# Fitting a nanobody to a Loktanella DUF3572 protein

One residue from the end of the target's chain sits a tryptophan, whose broad ring offers a binder plenty of surface. The target is a DUF3572 domain-containing protein from an unclassified Loktanella, possibly just one domain of it, and the site spans that tail and several helices.

Target sequence: MTPEYAEIIALQALAHVVADQDLSAAFMGPNGLSAGDMRAGATDPAFLAALLEFLCQRDDWVMAFCDAHGHAYEVPMQARYSLPGNEEVSWT

Starting nanobody: EVQLVESGGGLVQAGESLRLSCAASGSTSVVLKMGWYRQPPGKQREGVAAIGLLNKTEYAESVKGRFAISKANAKNTVYLQMNSLRPEDTAVYYCKVRISYRDYWGQGTQVTVSS

Predicted structure:
């Protein structure tokens, strides 16, 4: 998919996670994130990639998101790897 | 304005342990990655360990099994537990923090391991 479409998918996923109390707590708690961080992350492809990867940790989370937005179940992971600048550079 | 405060360096004997800490403050943007580099005497700076979102960790081969990186979720603080220290671990250790698209460096803390 194009990077632009991948960003649309990622922003839908961000809104989905923010709207669900259990998902938002499960993402924000372990990463030490505030509500402000979630808003700031909307314009950061590395943050959006981490969000999509989080969503893909469980099949039931992926299915609920995809069913709500009319996407095939492989779409969130395809979007994760189609985001601009998604290549991780090792520090070691 | 981002500020990094490093602590925990010092002089120890081979086989002993030290714990480095680095606290990042002064930014409302997401901290994407935190880690440690070191510069041994007369050598170039090299990466030691890093931790990112979803607790993804990286280690240099020379420190795997001896060093452990961790973070305090709400404090933007990274720790490096250095066990089984060797004289070759002697270096100035620098904290590095990535916030948004910018990298920030600490001032460095000396670690000296005597035989």
């Amino acid at each position: 998919m194009t990077p632009e479409y991948a960003e649309i998918i990622a922003l839908q996923a961000l809104a989905h996670v923010v709207a669900d109390q259990d998902l938002s707590a499960a993402f924000m708690g372990p990463n030490g994130l505030s509500a402000g961080d979630m808003r700031a992350g909307a314009t950061d492809p590395a943050f959006l990639a981490a969000l999509l990867e989080f969503l893909c940790q469980r099949d039931d989370w992926v299915m609920a998101f995809c069913d709500a937005h009319g996407h095939a179940y492989e779409v969130p992971m395809q979007a994760r790897y189609s985001l601009p600048g998604n290549e991780e550079v090792s520090w070691t | 304005e981002v500020q990094l405060v490093e602590s925990g360096g010092g002089l120890v004997q081979a086989g002993e342990s030290l714990r480095l800490s680095c606290a990042a403050s002064g930014s409302t943007s997401v901290v994407l990655k935190m880690g440690w580099y070191r510069q041994p005497p007369g050598k170039q700076r090299e990466g030691v360990a890093a931790i990112g979102l979803l607790n993804k960790t990286e280690y240099a081969e020379s420190v795997k099994g001896r060093f452990a990186i961790s973070k305090a979720n709400a404090k933007n603080t990274v720790y490096l537990q250095m066990n089984s220290l060797r004289p070759e671990d002697t270096a100035v250790y620098y904290c590095k923090v990535r916030i948004s698209y910018r990298d920030y460096w600490g001032q460095g803390t000396q670690v000296t391991v005597s035989s």

Residues are numbered sequentially along each chain, not by an antibody scheme. Every structure and binding change here comes from a model's prediction rather than a measurement. Each design makes one substitution in the nanobody and is compared with the best design so far.

## K33F

Can an aromatic ring replace this CDR1 lysine?

Result: Predicted affinity is much lower. K33 hydrogen-bonds to the backbone of target V89 and lies against target W91. Phenylalanine cannot donate that bond, which may be why the variant has no reliable placement.

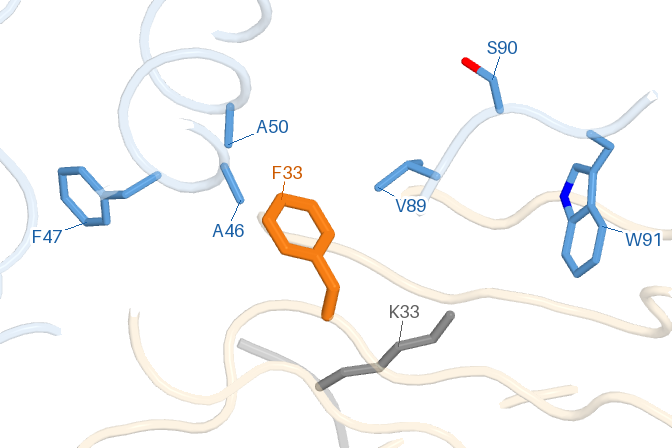
K33F near target V89 and W91, with the old side chain gray, the new one orange and target residues blue. Throughout, dashed lines are the polar contacts of just the one model drawn; a bond that most other predictions lack is treated as absent in the text.

## L32P

How does proline fare next door in CDR1?

Result: The design ranks lower. L32 rests on target A46, and with proline the binding geometry becomes uncertain. Proline's shorter reach and constrained backbone could both contribute.

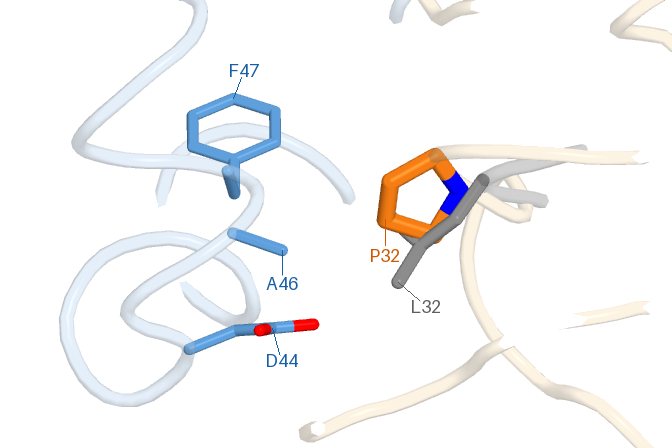
L32P with target D44, A46 and F47.

## A50G

What if this CDR2 alanine loses its methyl group?

Result: Predicted affinity falls sharply. The nanobody's A50 packs against target W91, while the glycine variant cannot be placed confidently. Even this small nonpolar contact seems to matter.

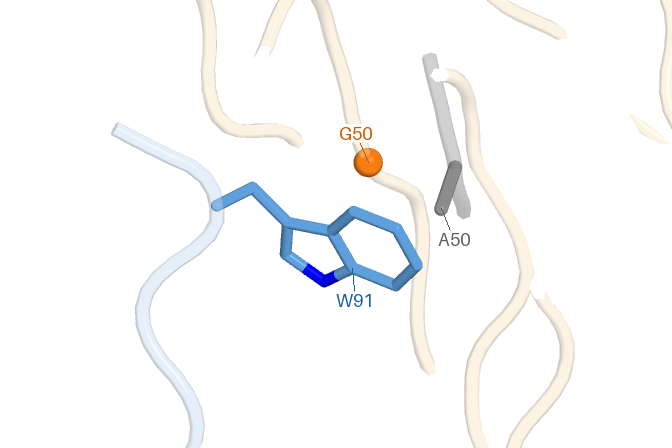
A50G beside target W91.

## E58V

Does valine suit this glutamate position in CDR2?

Result: It ranks far lower. E58 touches target S90 and hydrogen-bonds to both that serine and the W91 backbone. Valine's side chain can make neither bond, and no dependable complex emerges.

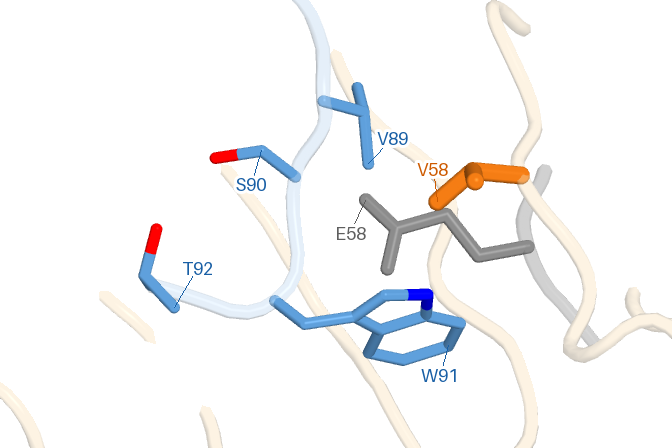
E58V with target V89, S90, W91 and T92.

## R98E

What does reversing a charge in CDR3 do?

Result: The ranking is about the same, so R98 stays. Arginine lies against target W91, whereas glutamate finds no consistent partner. The nanobody also docks differently, making this a poor test of that single contact.

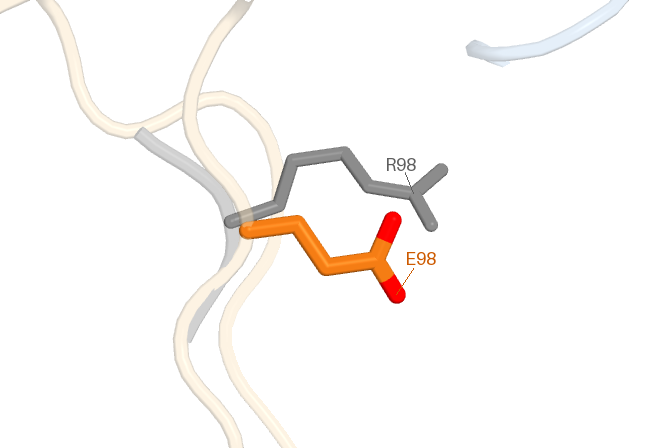
R98E, with the old nanobody laid onto the new pose and no target residue close enough to draw.

## Y59F

Does the hydroxyl of this CDR2 tyrosine matter?

Result: Predicted affinity is essentially unchanged. Either ring only grazes target T92. Elsewhere, nanobody Y101 gains contact with target G85 and a hydrogen bond to the P84 backbone, without apparent benefit. Y59 is retained.

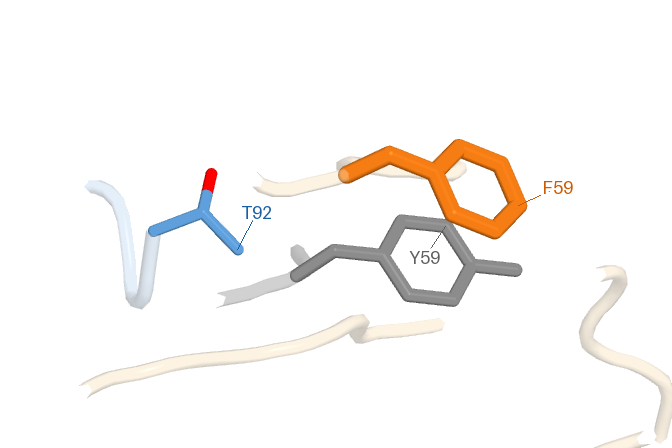
Y59F beside target T92.

## E58L

How does leucine, closer to glutamate in size, do at this CDR2 position?

Result: It ranks lower. Like valine, leucine cannot supply the hydrogen bonds to target S90 and W91, and its pose is uncertain. Size alone apparently does not replace the carboxylate.

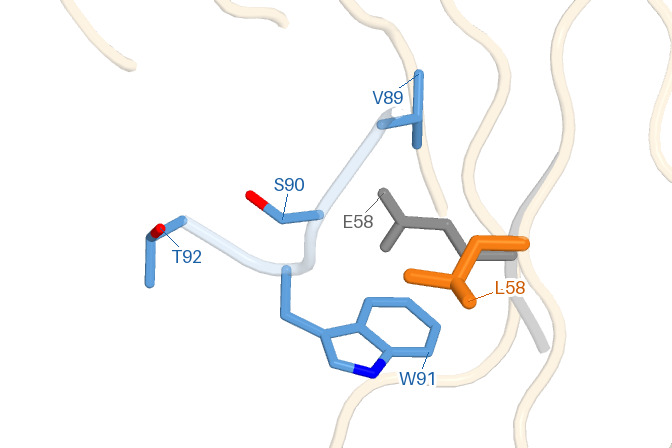
E58L with target V89, S90, W91 and T92.

## K56M

Can neutral methionine stand in for this CDR2 lysine?

Result: Predicted affinity is far lower. K56 forms a salt bridge with target E53. Methionine has a similar shape but no charge, and losing that pairing plausibly explains why the model finds no convincing arrangement.

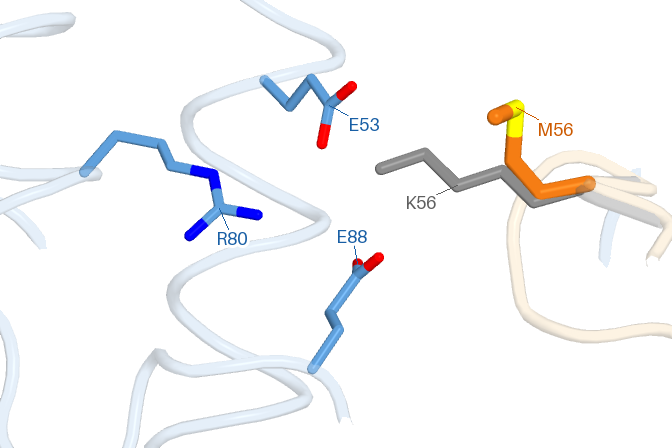
K56M laid onto the earlier design's pose, with target E53, R80 and E88.

## L53S

What happens with a small polar residue here in CDR2?

Result: The design drops far down the ranking. L53 packs against target N31 and A50. Serine is probably too short and polar to cover that surface, and the docking becomes unreliable.

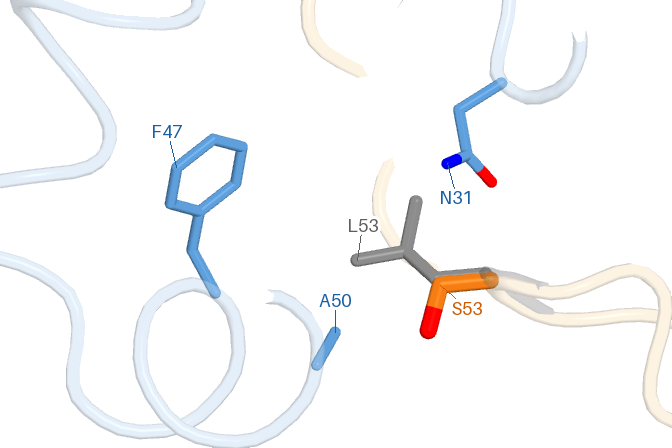
L53S laid onto the earlier design's pose, with target N31, F47 and A50.

## Y101R

How does arginine compare with this CDR3 tyrosine?

Result: Predicted affinity is much higher, and this becomes the best design so far. Y101 packs on target P45, while R101 only brushes T43 and P45. Those contacts do not explain the gain. A positive charge may suit the nearby target D44, though no salt bridge appears.

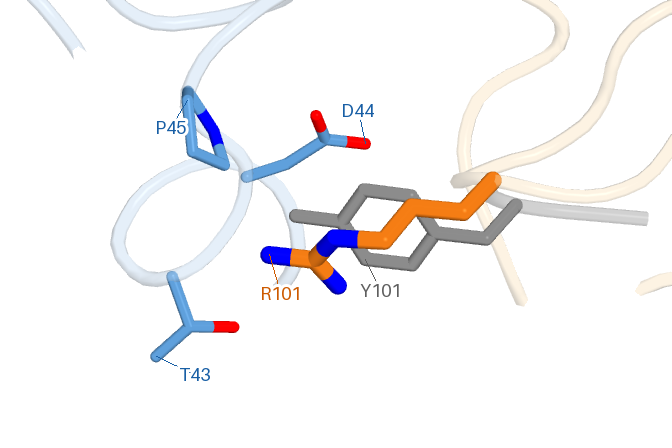
Y101R with target T43, D44 and P45.

## G35P

With R101 in place, can proline replace this CDR1 glycine?

Result: It ranks much lower. G35 lightly touches target W91, and the proline variant has no trustworthy pose. Proline may distort the strand or crowd the tryptophan.

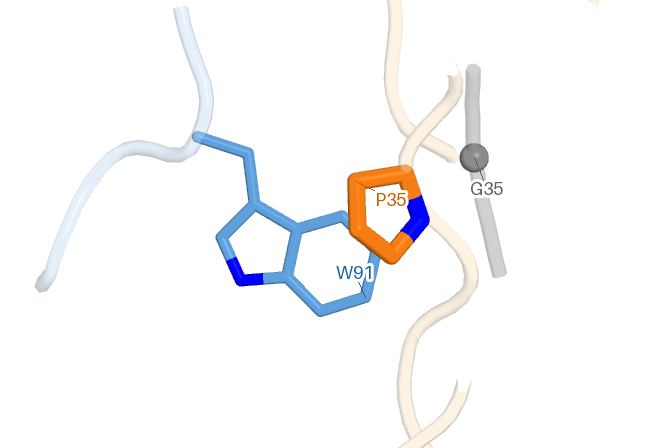
G35P laid onto the earlier design's pose, beside target W91.

## A50Y

What about a large ring at CDR2 position 50?

Result: Predicted affinity drops steeply. Alanine's contact with target W91 gives way to an uncertain complex. Together with the glycine result, this suggests a space that fits a methyl group but not a ring.

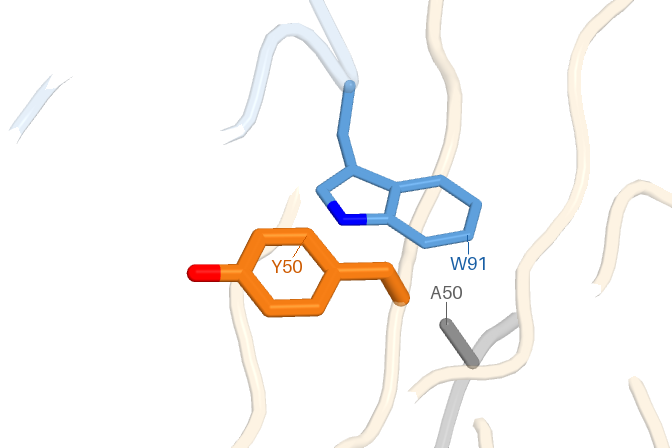
A50Y beside target W91.

## V97T

Can threonine replace the similarly shaped valine in CDR3?

Result: The design ranks far lower. Both residues barely reach target W91, but nanobody E58 loses contact with target T92, and nanobody N73 loses its hydrogen bond to the target's P30 backbone. The new hydroxyl may unsettle the nanobody's own packing, an indirect effect.

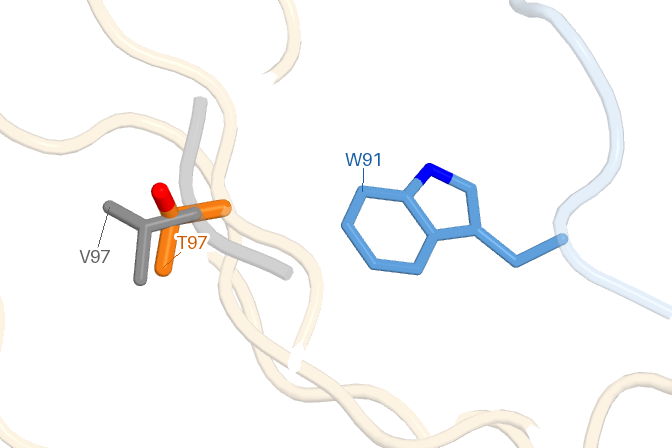
V97T beside target W91.

## V30P

How does proline do at CDR1 position 30?

Result: Predicted affinity is higher, so V30P is carried forward. Valine contacts target D37 and F47. Proline keeps both and adds A40 and G41, although nanobody N73 loses contact with target N31. The compact ring may fit this helical surface while steadying the loop.

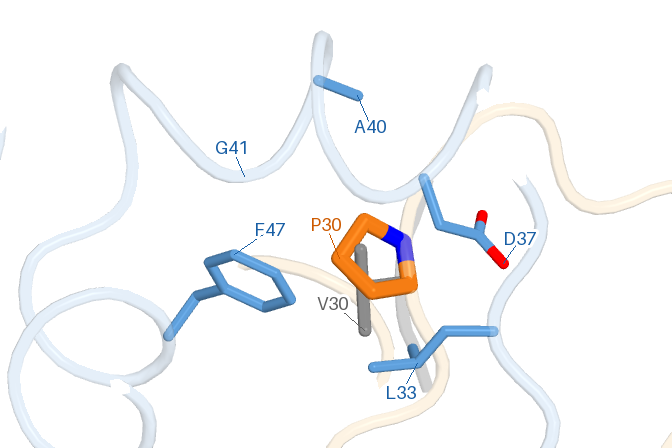
V30P with target D37, A40, G41 and F47.

## E58L with Y101R+V30P

Does CDR2 respond differently to leucine in this background?

Result: It ranks far lower. Leucine packs on target V89 and W91, but glutamate's hydrogen bonds to S90 and W91 are gone. Nanobody Y37 gains a bond to the W91 backbone, while nanobody K33 and A50 lose their packing against that residue. Nonpolar contact again seems a poor trade.

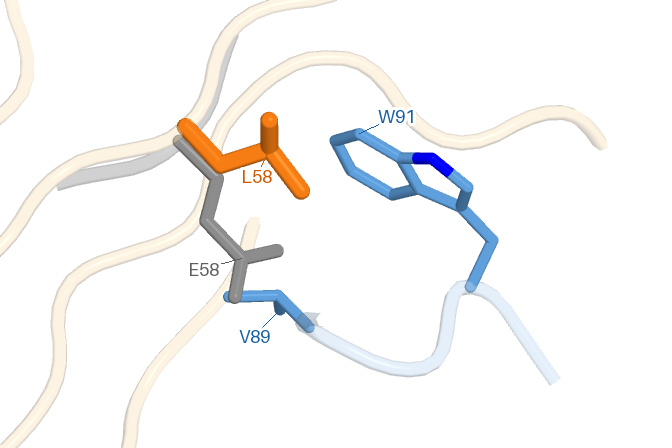
E58L with target V89 and W91, the old nanobody laid onto the new pose.

## K56R

Is arginine interchangeable with this CDR2 lysine?

Result: Predicted affinity is much lower. K56 pairs with target E53 while sitting close to the positively charged target R80. Arginine keeps the charge, yet cannot be modelled in a confident position. Its bulkier tip may fit poorly between them, so shape seems to count alongside charge.

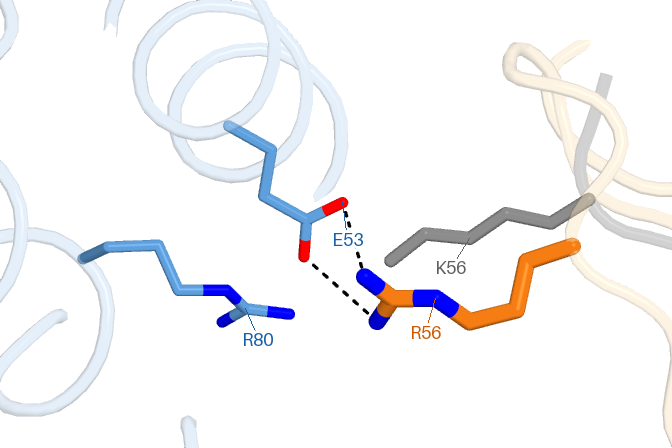
K56R with target E53 and R80.

## S29G

What if this CDR1 serine becomes glycine?

Result: The design ranks higher and is now the best design so far. Either residue only skims target D37 and A40. Nanobody K33 regains its hydrogen bond to the target's V89 backbone, while nanobody L54 loses contact with target A50. Glycine may let the loop settle beside the new proline.

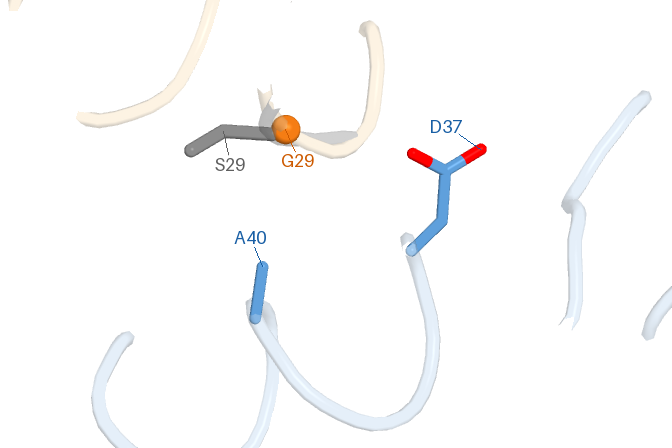
S29G with target D37 and A40.

## L32P with Y101R+V30P+S29G

How does proline at position 32 fare in the altered CDR1?

Result: Predicted affinity is far lower. Leucine now packs on target F47, whereas proline contacts A46. Nanobody S100 gains a backbone hydrogen bond to target D44 and R101 settles on target P45, but N73 leaves target G32. The new contacts apparently cannot make up for leucine's reach.

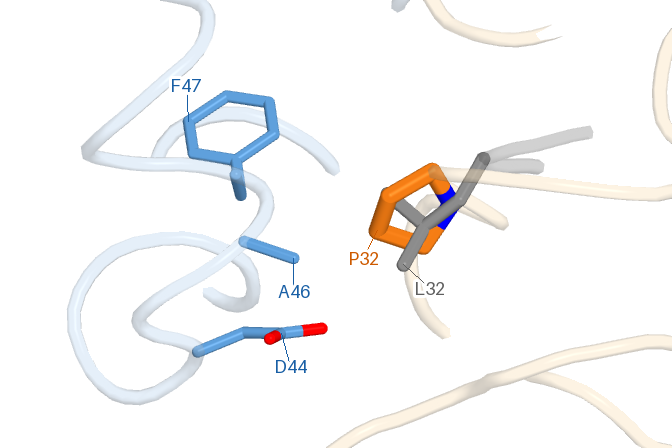
L32P with target D44, A46 and F47.

## G52A

What does an added methyl group do here in CDR2?

Result: The ranking hardly moves, and G52 stays. Neither residue makes lasting contact with the target. Nanobody E58 picks up hydrogen bonds to target T92, without a predicted gain.

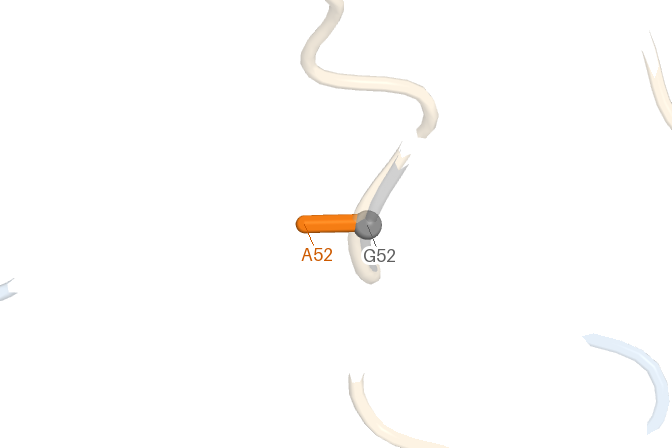
G52A, with no target residue close enough to draw.

## The best design

The overall best is S29G+V30P+Y101R. It ranks far higher than the starting nanobody, and its interface is predicted with confidence.

Final sequence: EVQLVESGGGLVQAGESLRLSCAASGSTGPVLKMGWYRQPPGKQREGVAAIGLLNKTEYAESVKGRFAISKANAKNTVYLQMNSLRPEDTAVYYCKVRISRRDYWGQGTQVTVSS

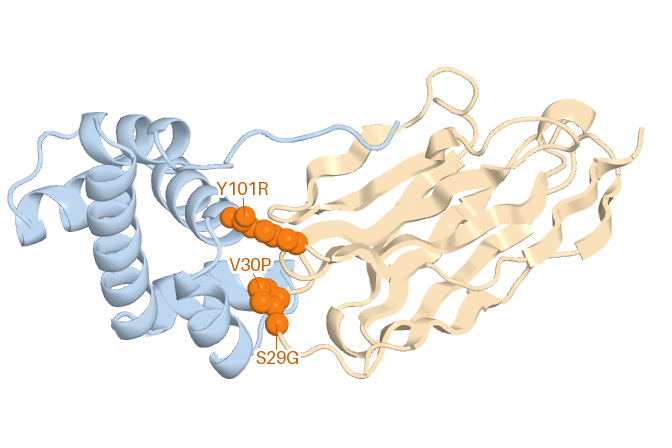
The final complex, with the target pale blue, the nanobody pale orange and the side chains that differ from the start as orange spheres.

## What this target wants

The predictions favor a close fit around target W91, supplied by nanobody K33, Y37, A50, K96 and R98. Alanine is preferred at position 50 over both glycine and tyrosine. The target's tail also favors polar partners: K33 for the V89 backbone, and E58 for S90 and the W91 backbone.

Along the helices, the favored nanobody residues are nonpolar. P30 and L32 meet target F47, L53 covers target N31, F47 and A50, and L54 lies against target F27, E53 and F54. Position 56 does best with lysine, which bridges to target E53 and E88. At the edges, glycine at 29 and arginine at 101 help, for less certain reasons.

The predictions argue against nonpolar replacements for the nanobody's K33, K56 or E58, arginine at 56, proline at 32 or 35, serine at 53 and threonine at 97. Extra contacts alone are a poor guide, since several designs gain them without ranking any higher.